Mutating a minibinder against dehydrogenase/reductase SDR family member 11

A methionine on a surface loop, flanked by an aspartate and a proline, is the most distinctive residue of this site on dehydrogenase/reductase SDR family member 11 from Cloeon dipterum. The design set against it was a helical minibinder of 92 residues. All structures and effects described here came from computer prediction, and none was measured.

Target sequence: MERWAGRVAVVTGASSGIGAAVAKTLVLSGMQVVGFARRDDRVKALAEELEALKASGKLHACKVDLSNHDELQKALIWTRETVGGVDVLVNNAAILLSTSLAGEGEDDPFPKWRTMVDLNLIAVQVLTKEAVKDMRRRNVDDGHIVHIGSIVGTRIVDMPGSYAYAGTKHAISVMTEGLRRELRDLGSKIRITVRQSQNDYNFVLKKFAFNNFRT

Starting binder sequence: MLTPEEYPEEIKKKLKKLLKKKKKDGDDLVPNIEFMLEAVDYLQKKIKENPDGDSIQDLLDLFEEFFGNFDKDDEEEKEVYELFEEFENQAR

Structure prediction before any mutation:
Amino acid sequence: MERWAGRVAVVTGASSGIGAAVAKTLVLSGMQVVGFARRDDRVKALAEELEALKASGKLHACKVDLSNHDELQKALIWTRETVGGVDVLVNNAAILLSTSLAGEGEDDPFPKWRTMVDLNLIAVQVLTKEAVKDMRRRNVDDGHIVHIGSIVGTRIVDMPGSYAYAGTKHAISVMTEGLRRELRDLGSKIRITVRQSQNDYNFVLKKFAFNNFRT
Amino acid sequence: MLTPEEYPEEIKKKLKKLLKKKKKDGDDLVPNIEFMLEAVDYLQKKIKENPDGDSIQDLLDLFEEFFGNFDKDDEEEKEVYELFEEFENQAR
């Protein structure tokens, strides 16, 4: 992937799972990668592993609680100072907190609702907006926004407690389509990838991430 | 090789083991594991009531949603993910 060598990526939720696998792949492809995580010890451990492998890219750990707007703003400043502008944004961080929409069986669901909206929706949109602004200011027209999608953002699973979470994922799907239309109207070539259907690249990417990077 | 009906119960057993470990460590996965245990119970009941309905797909979708965040370097999380992959491949 010579196209991306030396280019900059931000990956949220980089401490484990899909986020860690994506970060690792991008570093092995020669990218400078900033891994956002609430706890950065696992991201630092992955960075050391990649240095021991003599990877051509580099992983930079950034401790940030994405539901905290002030921390998010500081992380964006730190990223600009550390690696410069962002050419690829991978939105992967998310949280599910089980809660009733009707309020059954719990005293106060508001903190769970607030946390899910702030992390799954607001932080994603703030990061996406800042990445787009930065790419456009730098005249980057081959930038890429990746939303690590969710099957529950396009289909309603019949499981009590899941619906507030699914709502945040549906909102991302709608807002992402809106952003595509805005970028088209602006004449921008910035690409946006979202997991959307049964033949969605997200299923394939997830299988690649787990199968290719752990053996 | 487990049958398609056996996978949800085996995954539940592994999740219970994982939950005990994660509770000792105060791990952020605890609420997700507790939710997944409830989901297995709820959707297995629905599968039993209507085997031809959408509940198997609902369960597979929730498994993918949550197990995608599991760390393959954690042996117990890896075991759960591998059982899910086997189940998905058979259920299609």

That methionine is target M159. In the starting model, F35, A39 and Y42 from the binder's second helix and L62 from its third gathered around it. Binder K46 formed a salt bridge with target D158, binder D58 and D61 paired with target R155, and binder E65 hydrogen-bonded to target S150 and Y165. Each variant was made from the working design, the best one so far, and compared with it. All mutations were in the binder.

Variant 1. F35M was predicted to be tolerated, with about the same rank. The phenylalanine, in the second helix, had rested against target L96, S98, M159, G161 and S162, and methionine reached the same residues. The binder shifted, gaining a salt bridge from its D28 to target R38 and losing a hydrogen bond from its D58 to the backbone of target D158. A long, flexible hydrophobic side chain could apparently stand in for the ring. The working design kept F35.

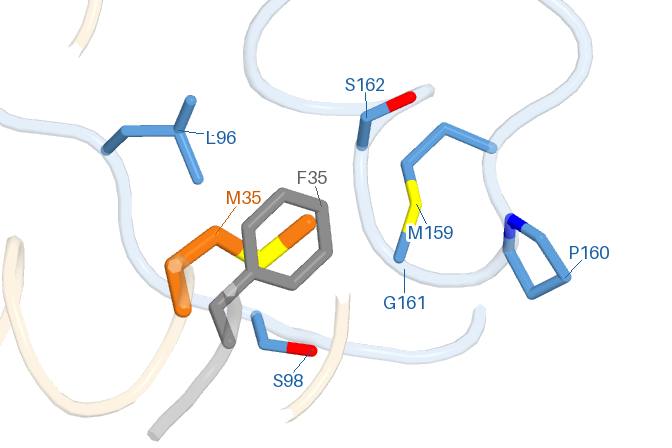
F35M with the old side chain in gray, the new one in orange and target residues, including L96, S98, M159 and S162, in blue. Throughout, dashed lines are the polar contacts of just the one model drawn; some don't hold up in repeat predictions, and the text doesn't count them.

Variant 2. With F35L and Y42W together, computed binding went down. Leucine touched only target L96, giving up S98, M159, G161 and S162. Tryptophan, two turns along the same helix, kept the tyrosine's contacts with target M159 and P160 and added packing and a backbone hydrogen bond at D158. The pose also moved. Leucine may have been too short to span a patch that phenylalanine and methionine both covered, although a cost from the bulky tryptophan could not be excluded. Neither mutation was kept.

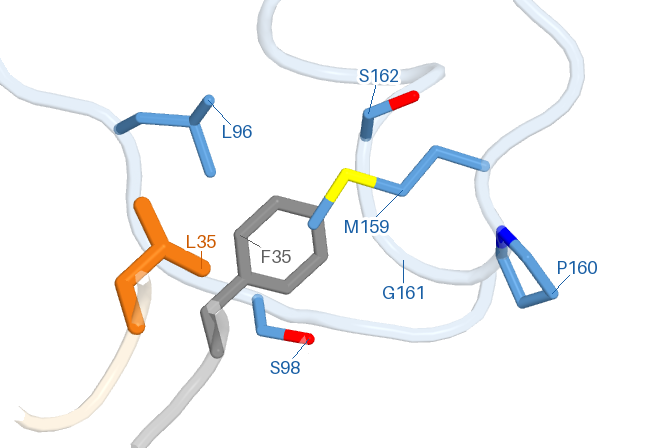
F35L beside target L96, S98, M159, G161 and S162.

Variant 3. The pair K46N and K72G ranked lower and was dropped. Binder K46, in the second helix, had formed a salt bridge with target D158, which the shorter, neutral asparagine hardly reached. Position 72, in a loop, had no steady target contact as either lysine or glycine, and the binder settled into a different pose. The lost charge pair was the most visible explanation, but glycine could also have loosened the loop.

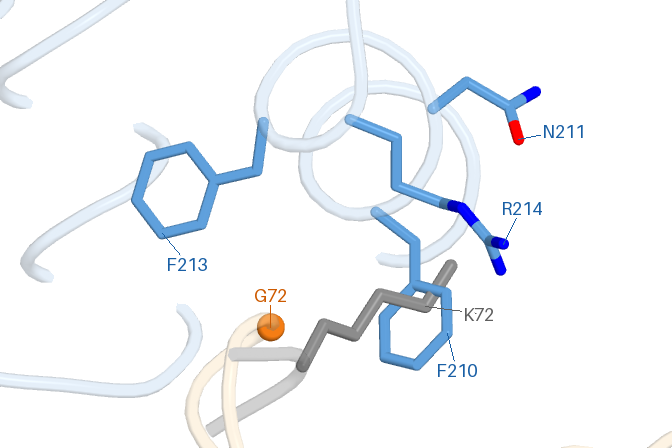
K72G with target F210, N211, F213 and R214.

Variant 4. L62F was predicted to improve binding. The leucine, in the third helix, had touched target V157 and M159. Phenylalanine kept both and extended to I151, V152 and S162, so the larger ring probably filled this mostly hydrophobic hollow more completely. As the pose adjusted, binder P31 met target I95 and L97, and binder D28 paired with target R38. Binder D58 lost its backbone hydrogen bond to target D158 but also moved away from that residue's like charge. This single mutation was carried forward into the working design.

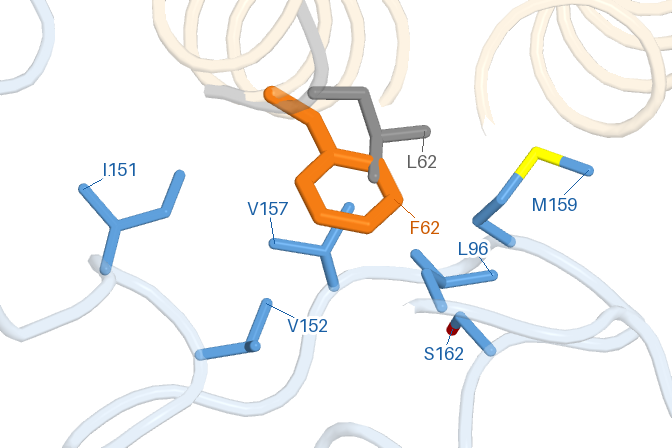
L62F among target I151, V152, V157, M159 and S162.

Variant 5. The calculation disfavored E38D combined with E65F. Binder E38, in the second helix, had hydrogen-bonded to target S98 in the working design, whereas the shorter aspartate only grazed M159. Binder E65, in the third helix, had hydrogen-bonded to target S150 and the backbone of I151. Phenylalanine lay against target G149 and S150 but could form neither bond. Polar contacts thus disappeared at both positions, and either loss could have explained the decline. The working design was unchanged.

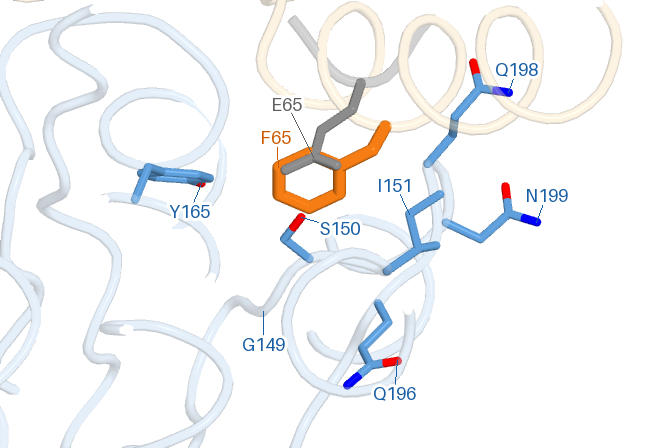
E65F near target G149, S150, I151 and Y165.

Variant 6. D27L with P31I left computed binding about level. The binder's loop residue D27 had formed a salt bridge with target R42, while leucine merely brushed R38. In the second helix, isoleucine took over the proline's packing against target I95 and L97. Binder Y42 gained a hydrogen bond to the backbone of target D158, and binder A39 lost touch with M159. The salt bridge seemed dispensable, unless other changes offset its loss. The pair was not adopted.

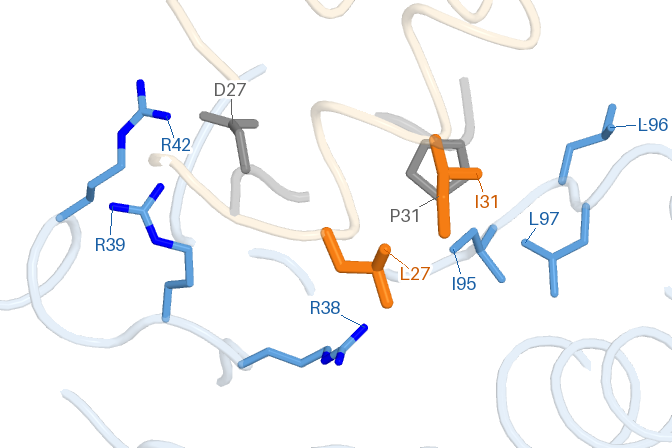
P31I and D27L with target R38, R42, I95 and L97.

Variant 7. K22F and E64S were predicted to be tolerated together. Binder K22, in the first helix, had sat near the like charge of target R42, and phenylalanine made no lasting contact. Binder E64, in the third helix, had only skimmed target Q198 and N199, and serine had no steady partner. Removing a possible repulsion brought no net gain, perhaps because it was weak or because binder F62 lost some packing in this model. The working design stayed as it was.

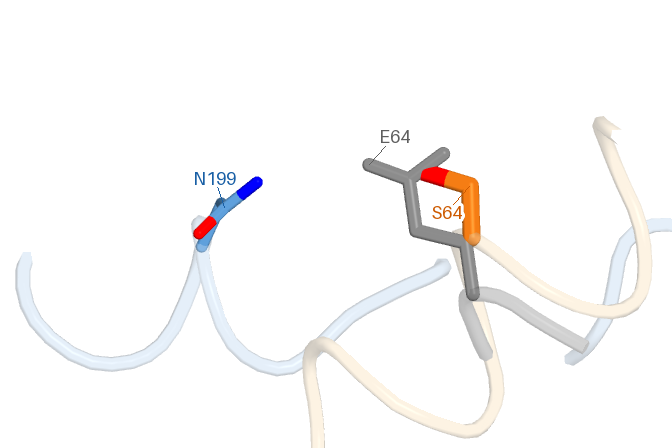
E64S near target N199.

Variant 8. E85M made little difference to the ranking and was not retained. Neither side chain at this position in the fourth helix held a contact with the target. Hydrogen bonds appeared elsewhere, from binder D28 to target S15 and between the backbones of binder N69 and target I18, with no evident benefit.

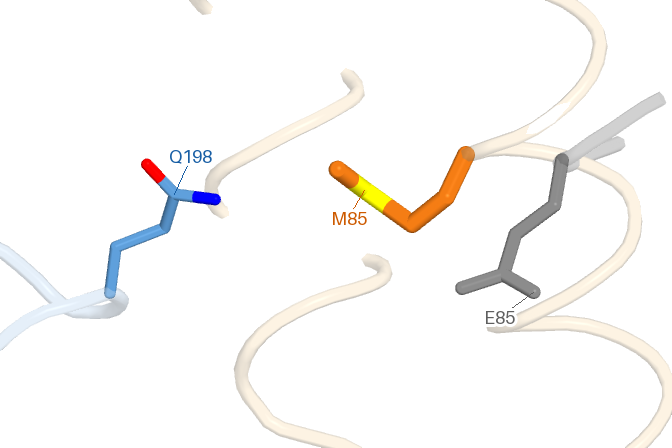
E85M with target Q198.

Variant 9. E38D, this time with E65M, was predicted to impair binding. Aspartate again failed to keep the hydrogen bond to target S98. Methionine packed against target S150, V152 and Y165 but lacked the glutamate's hydrogen bonds to S150 and the I151 backbone. Hydrophobic packing may have been a poor substitute for a polar group at position 65. However, this variant and variant 5 shared E38D, which could have accounted for both results. Both mutations were discarded.

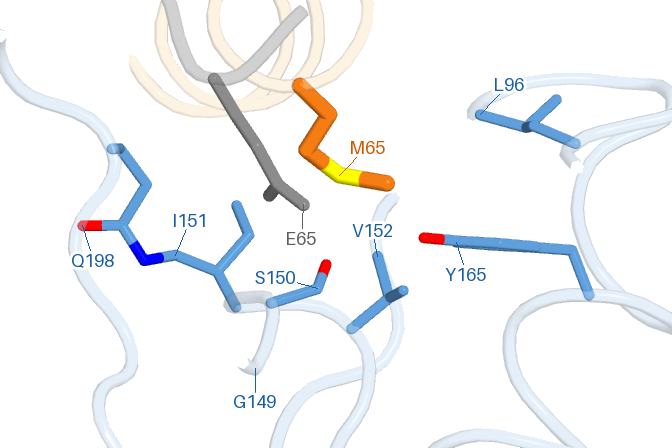
E65M beside target S150, I151, V152 and Y165.

Variant 10. With E65D and K72L, computed binding went up. Aspartate kept the hydrogen bond to target S150 and gave up the glutamate's contacts with Q198 and the I151 backbone, while gaining a hydrogen bond and packing with Y165. Leucine at loop position 72 lightly touched target L205, where lysine had had no steady partner. The pose shifted, bringing binder F35 against target L97 and G161 and binder F62 against L96. A shorter carboxylate may have suited the two target hydroxyls and let the hydrophobic residues settle, but its effect was not separated from that of K72L. Both mutations entered the working design.

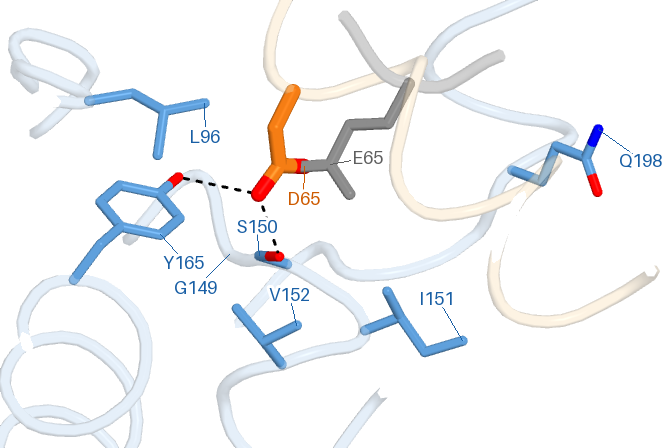
E65D with target S150, I151, Y165 and Q198.

Variant 11. The combination of K46Y and F62T was predicted to be damaging. Tyrosine lost the lysine's salt bridge to target D158 and found no replacement. Binder F62 had by now been touching target L96, V152, M159, S162 and Y165, of which the small, polar threonine retained only V152 and M159. Binder F35 and Y42 also lost their packing on target M159. The result fitted a need for bulk at 62 and positive charge at 46, without showing which mattered more. The pair was rejected.

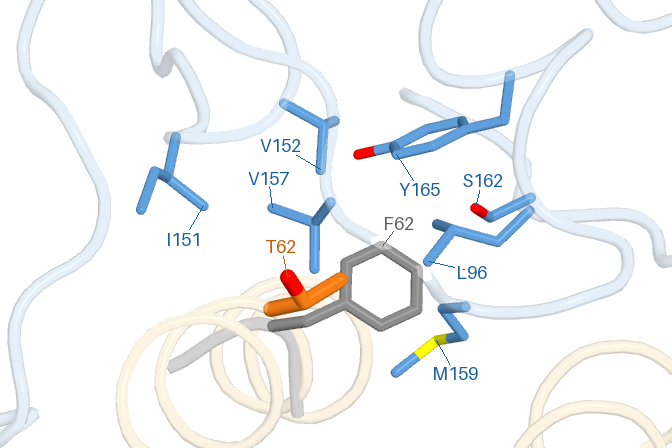
F62T among target L96, V152, M159, S162 and Y165.

Variant 12. E85M, tried on the updated working design, again ranked about the same. This fourth-helix position still made no steady target contact with either side chain, and the glutamate was kept.

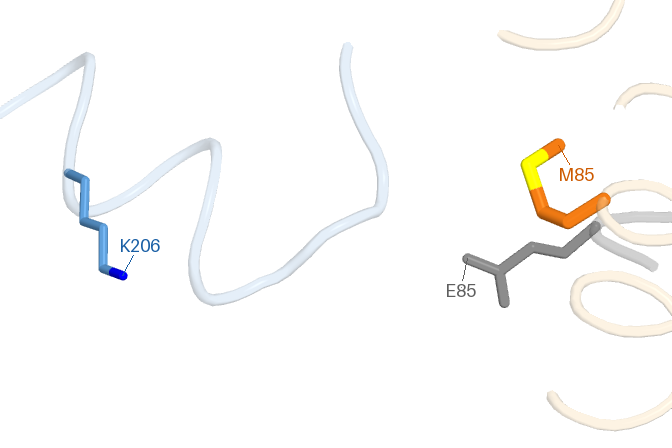
E85M with target K206.

Variant 13. K24A was neutral in the calculation. Lysine and alanine alike stayed clear of the target at this first-helix position, and a new contact between binder E64 and target N199 brought no apparent advantage. The mutation was not carried forward.

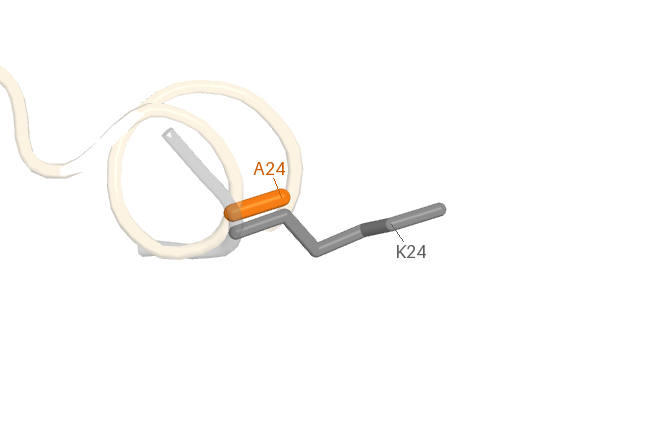
K24A, with no target residue close enough to be drawn.

Variant 14. For D25E, computed binding was essentially unchanged. The mutation lengthened an acidic side chain in the first helix, but neither form engaged the target. The working design retained D25.

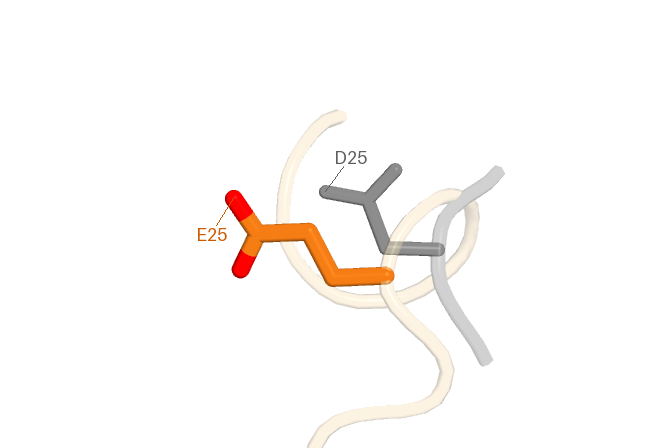
D25E, with no target residue near enough to appear.

Variant 15. K22A together with F63Q ranked lower and was set aside. Alanine removed the positive charge near target R42, and glutamine, in the third helix, lost the phenylalanine's faint contact with target M159. These small changes did not explain the decline. Elsewhere, binder D58 lost its salt bridge to target R155 and approached the like charge of D158, while binder Y42 came off M159. Because replacing K22 had been tolerated in variant 7, F63Q was the likelier cause, possibly because the ring supported the binder's own helix packing.

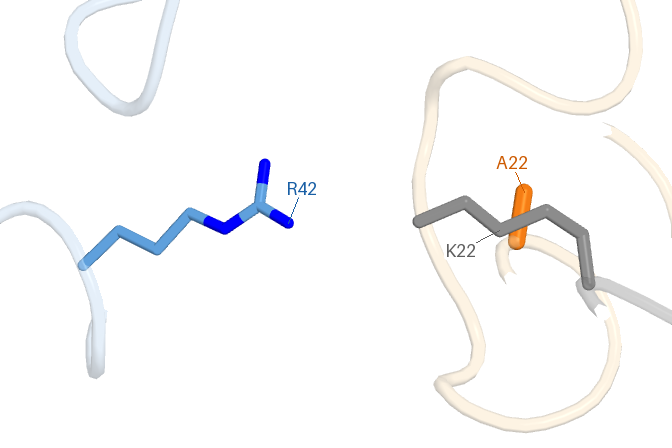
K22A near target R42.

Variant 16. G68M was predicted to be tolerated but no better. The glycine, in the third helix, had formed a backbone hydrogen bond with the backbone of target I18. Methionine instead packed against target A94, I95, L96 and Y165, and binder F35 lost its contact with M159. There was evidently room for a hydrophobic side chain, though the gains and losses may have cancelled. G68 remained in the working design.

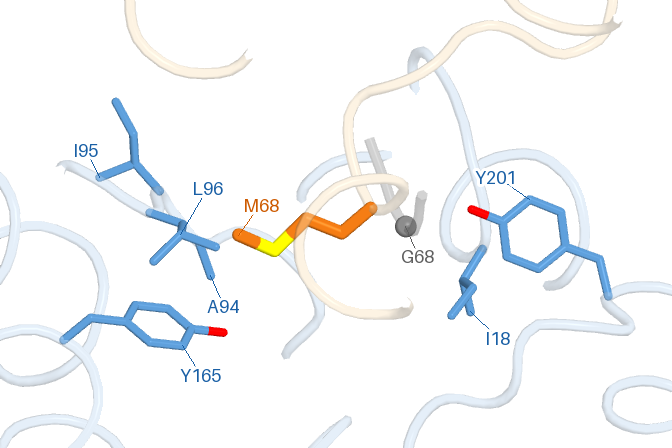
G68M with target I18, A94, I95, L96 and Y165.

Variant 17. Y42H ranked about level with the working design and was not adopted. Histidine preserved the tyrosine's packing against target D158, M159 and P160, and it too hydrogen-bonded to D158, in its case to the backbone. A smaller ring with a hydrogen-bond donor appeared sufficient to cover this part of the target loop.

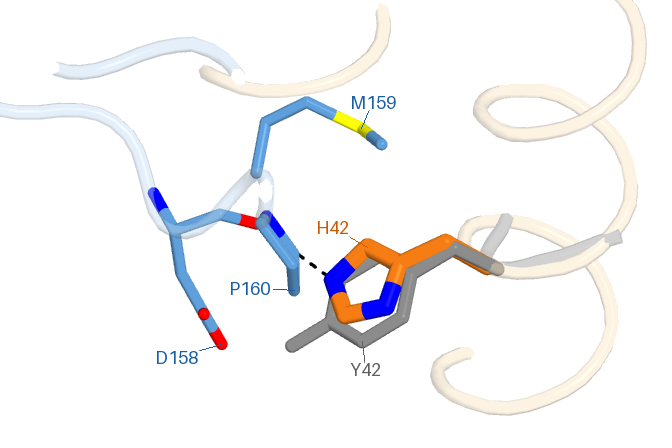
Y42H against target D158, M159 and P160.

Variant 18. E64G with E88Y moved computed binding neither clearly up nor down. Glycine gave up the glutamate's packing on target Q198, and both it and the new fourth-helix tyrosine, at a position previously out of contact, only grazed target N199. Binder D65 traded its contacts with target Y165 for a hydrogen bond to the I151 backbone, which suggested that this carboxylate could change partners at little cost. Neither mutation was kept.

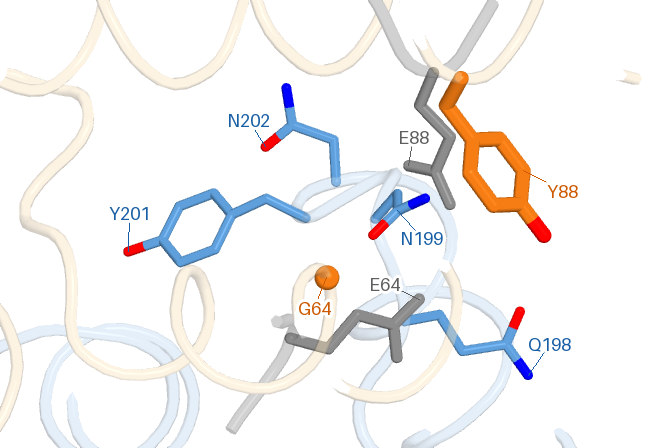
E64G and E88Y near target Q198, N199, Y201 and N202.

The best design overall was variant 10, which carried L62F, E65D and K72L. It ranked higher than the starting design, and its interface was predicted with confidence.

Final binder sequence: MLTPEEYPEEIKKKLKKLLKKKKKDGDDLVPNIEFMLEAVDYLQKKIKENPDGDSIQDLLDFFEDFFGNFDLDDEEEKEVYELFEEFENQAR

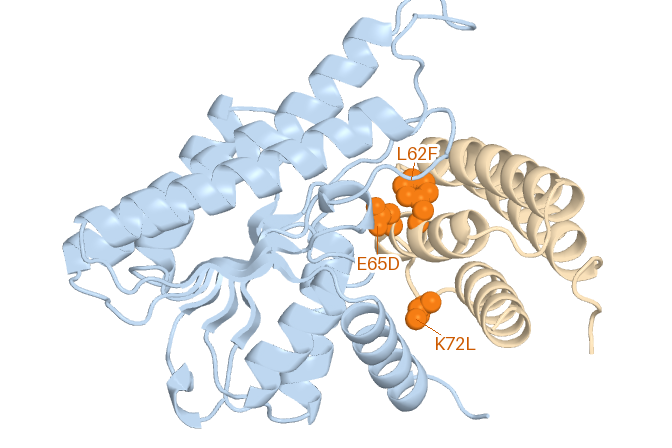
The final complex, with the target in pale blue, the binder in pale orange and the side chains that differ from the start as orange spheres.

Against this target, the predictions favored large hydrophobic side chains around target M159 and L96. The clearest case was phenylalanine at binder position 62, the only mutation that raised computed binding on its own. Position 35 accepted phenylalanine or methionine, and position 42 accepted tyrosine or histidine against target D158, M159 and P160.

Around that core, the higher-ranked designs kept binder K46 opposite target D158, binder E38 within reach of target S98, and binder D58 paired with target R155. They also had a carboxylate at 65 near target S150, best as aspartate accompanied by L72. These polar preferences were less certain, since they rested on paired mutations or, for D58, on contacts alone.

The calculation disfavored variants that shrank position 35 to leucine or 62 to threonine, removed the charge at 46, shortened E38 while making 65 hydrophobic, or replaced F63 with glutamine, although each of these came with a second mutation. Changes at binder positions 24, 25 and 85, away from the interface, offered no predicted gain, and neither did extra packing at 68.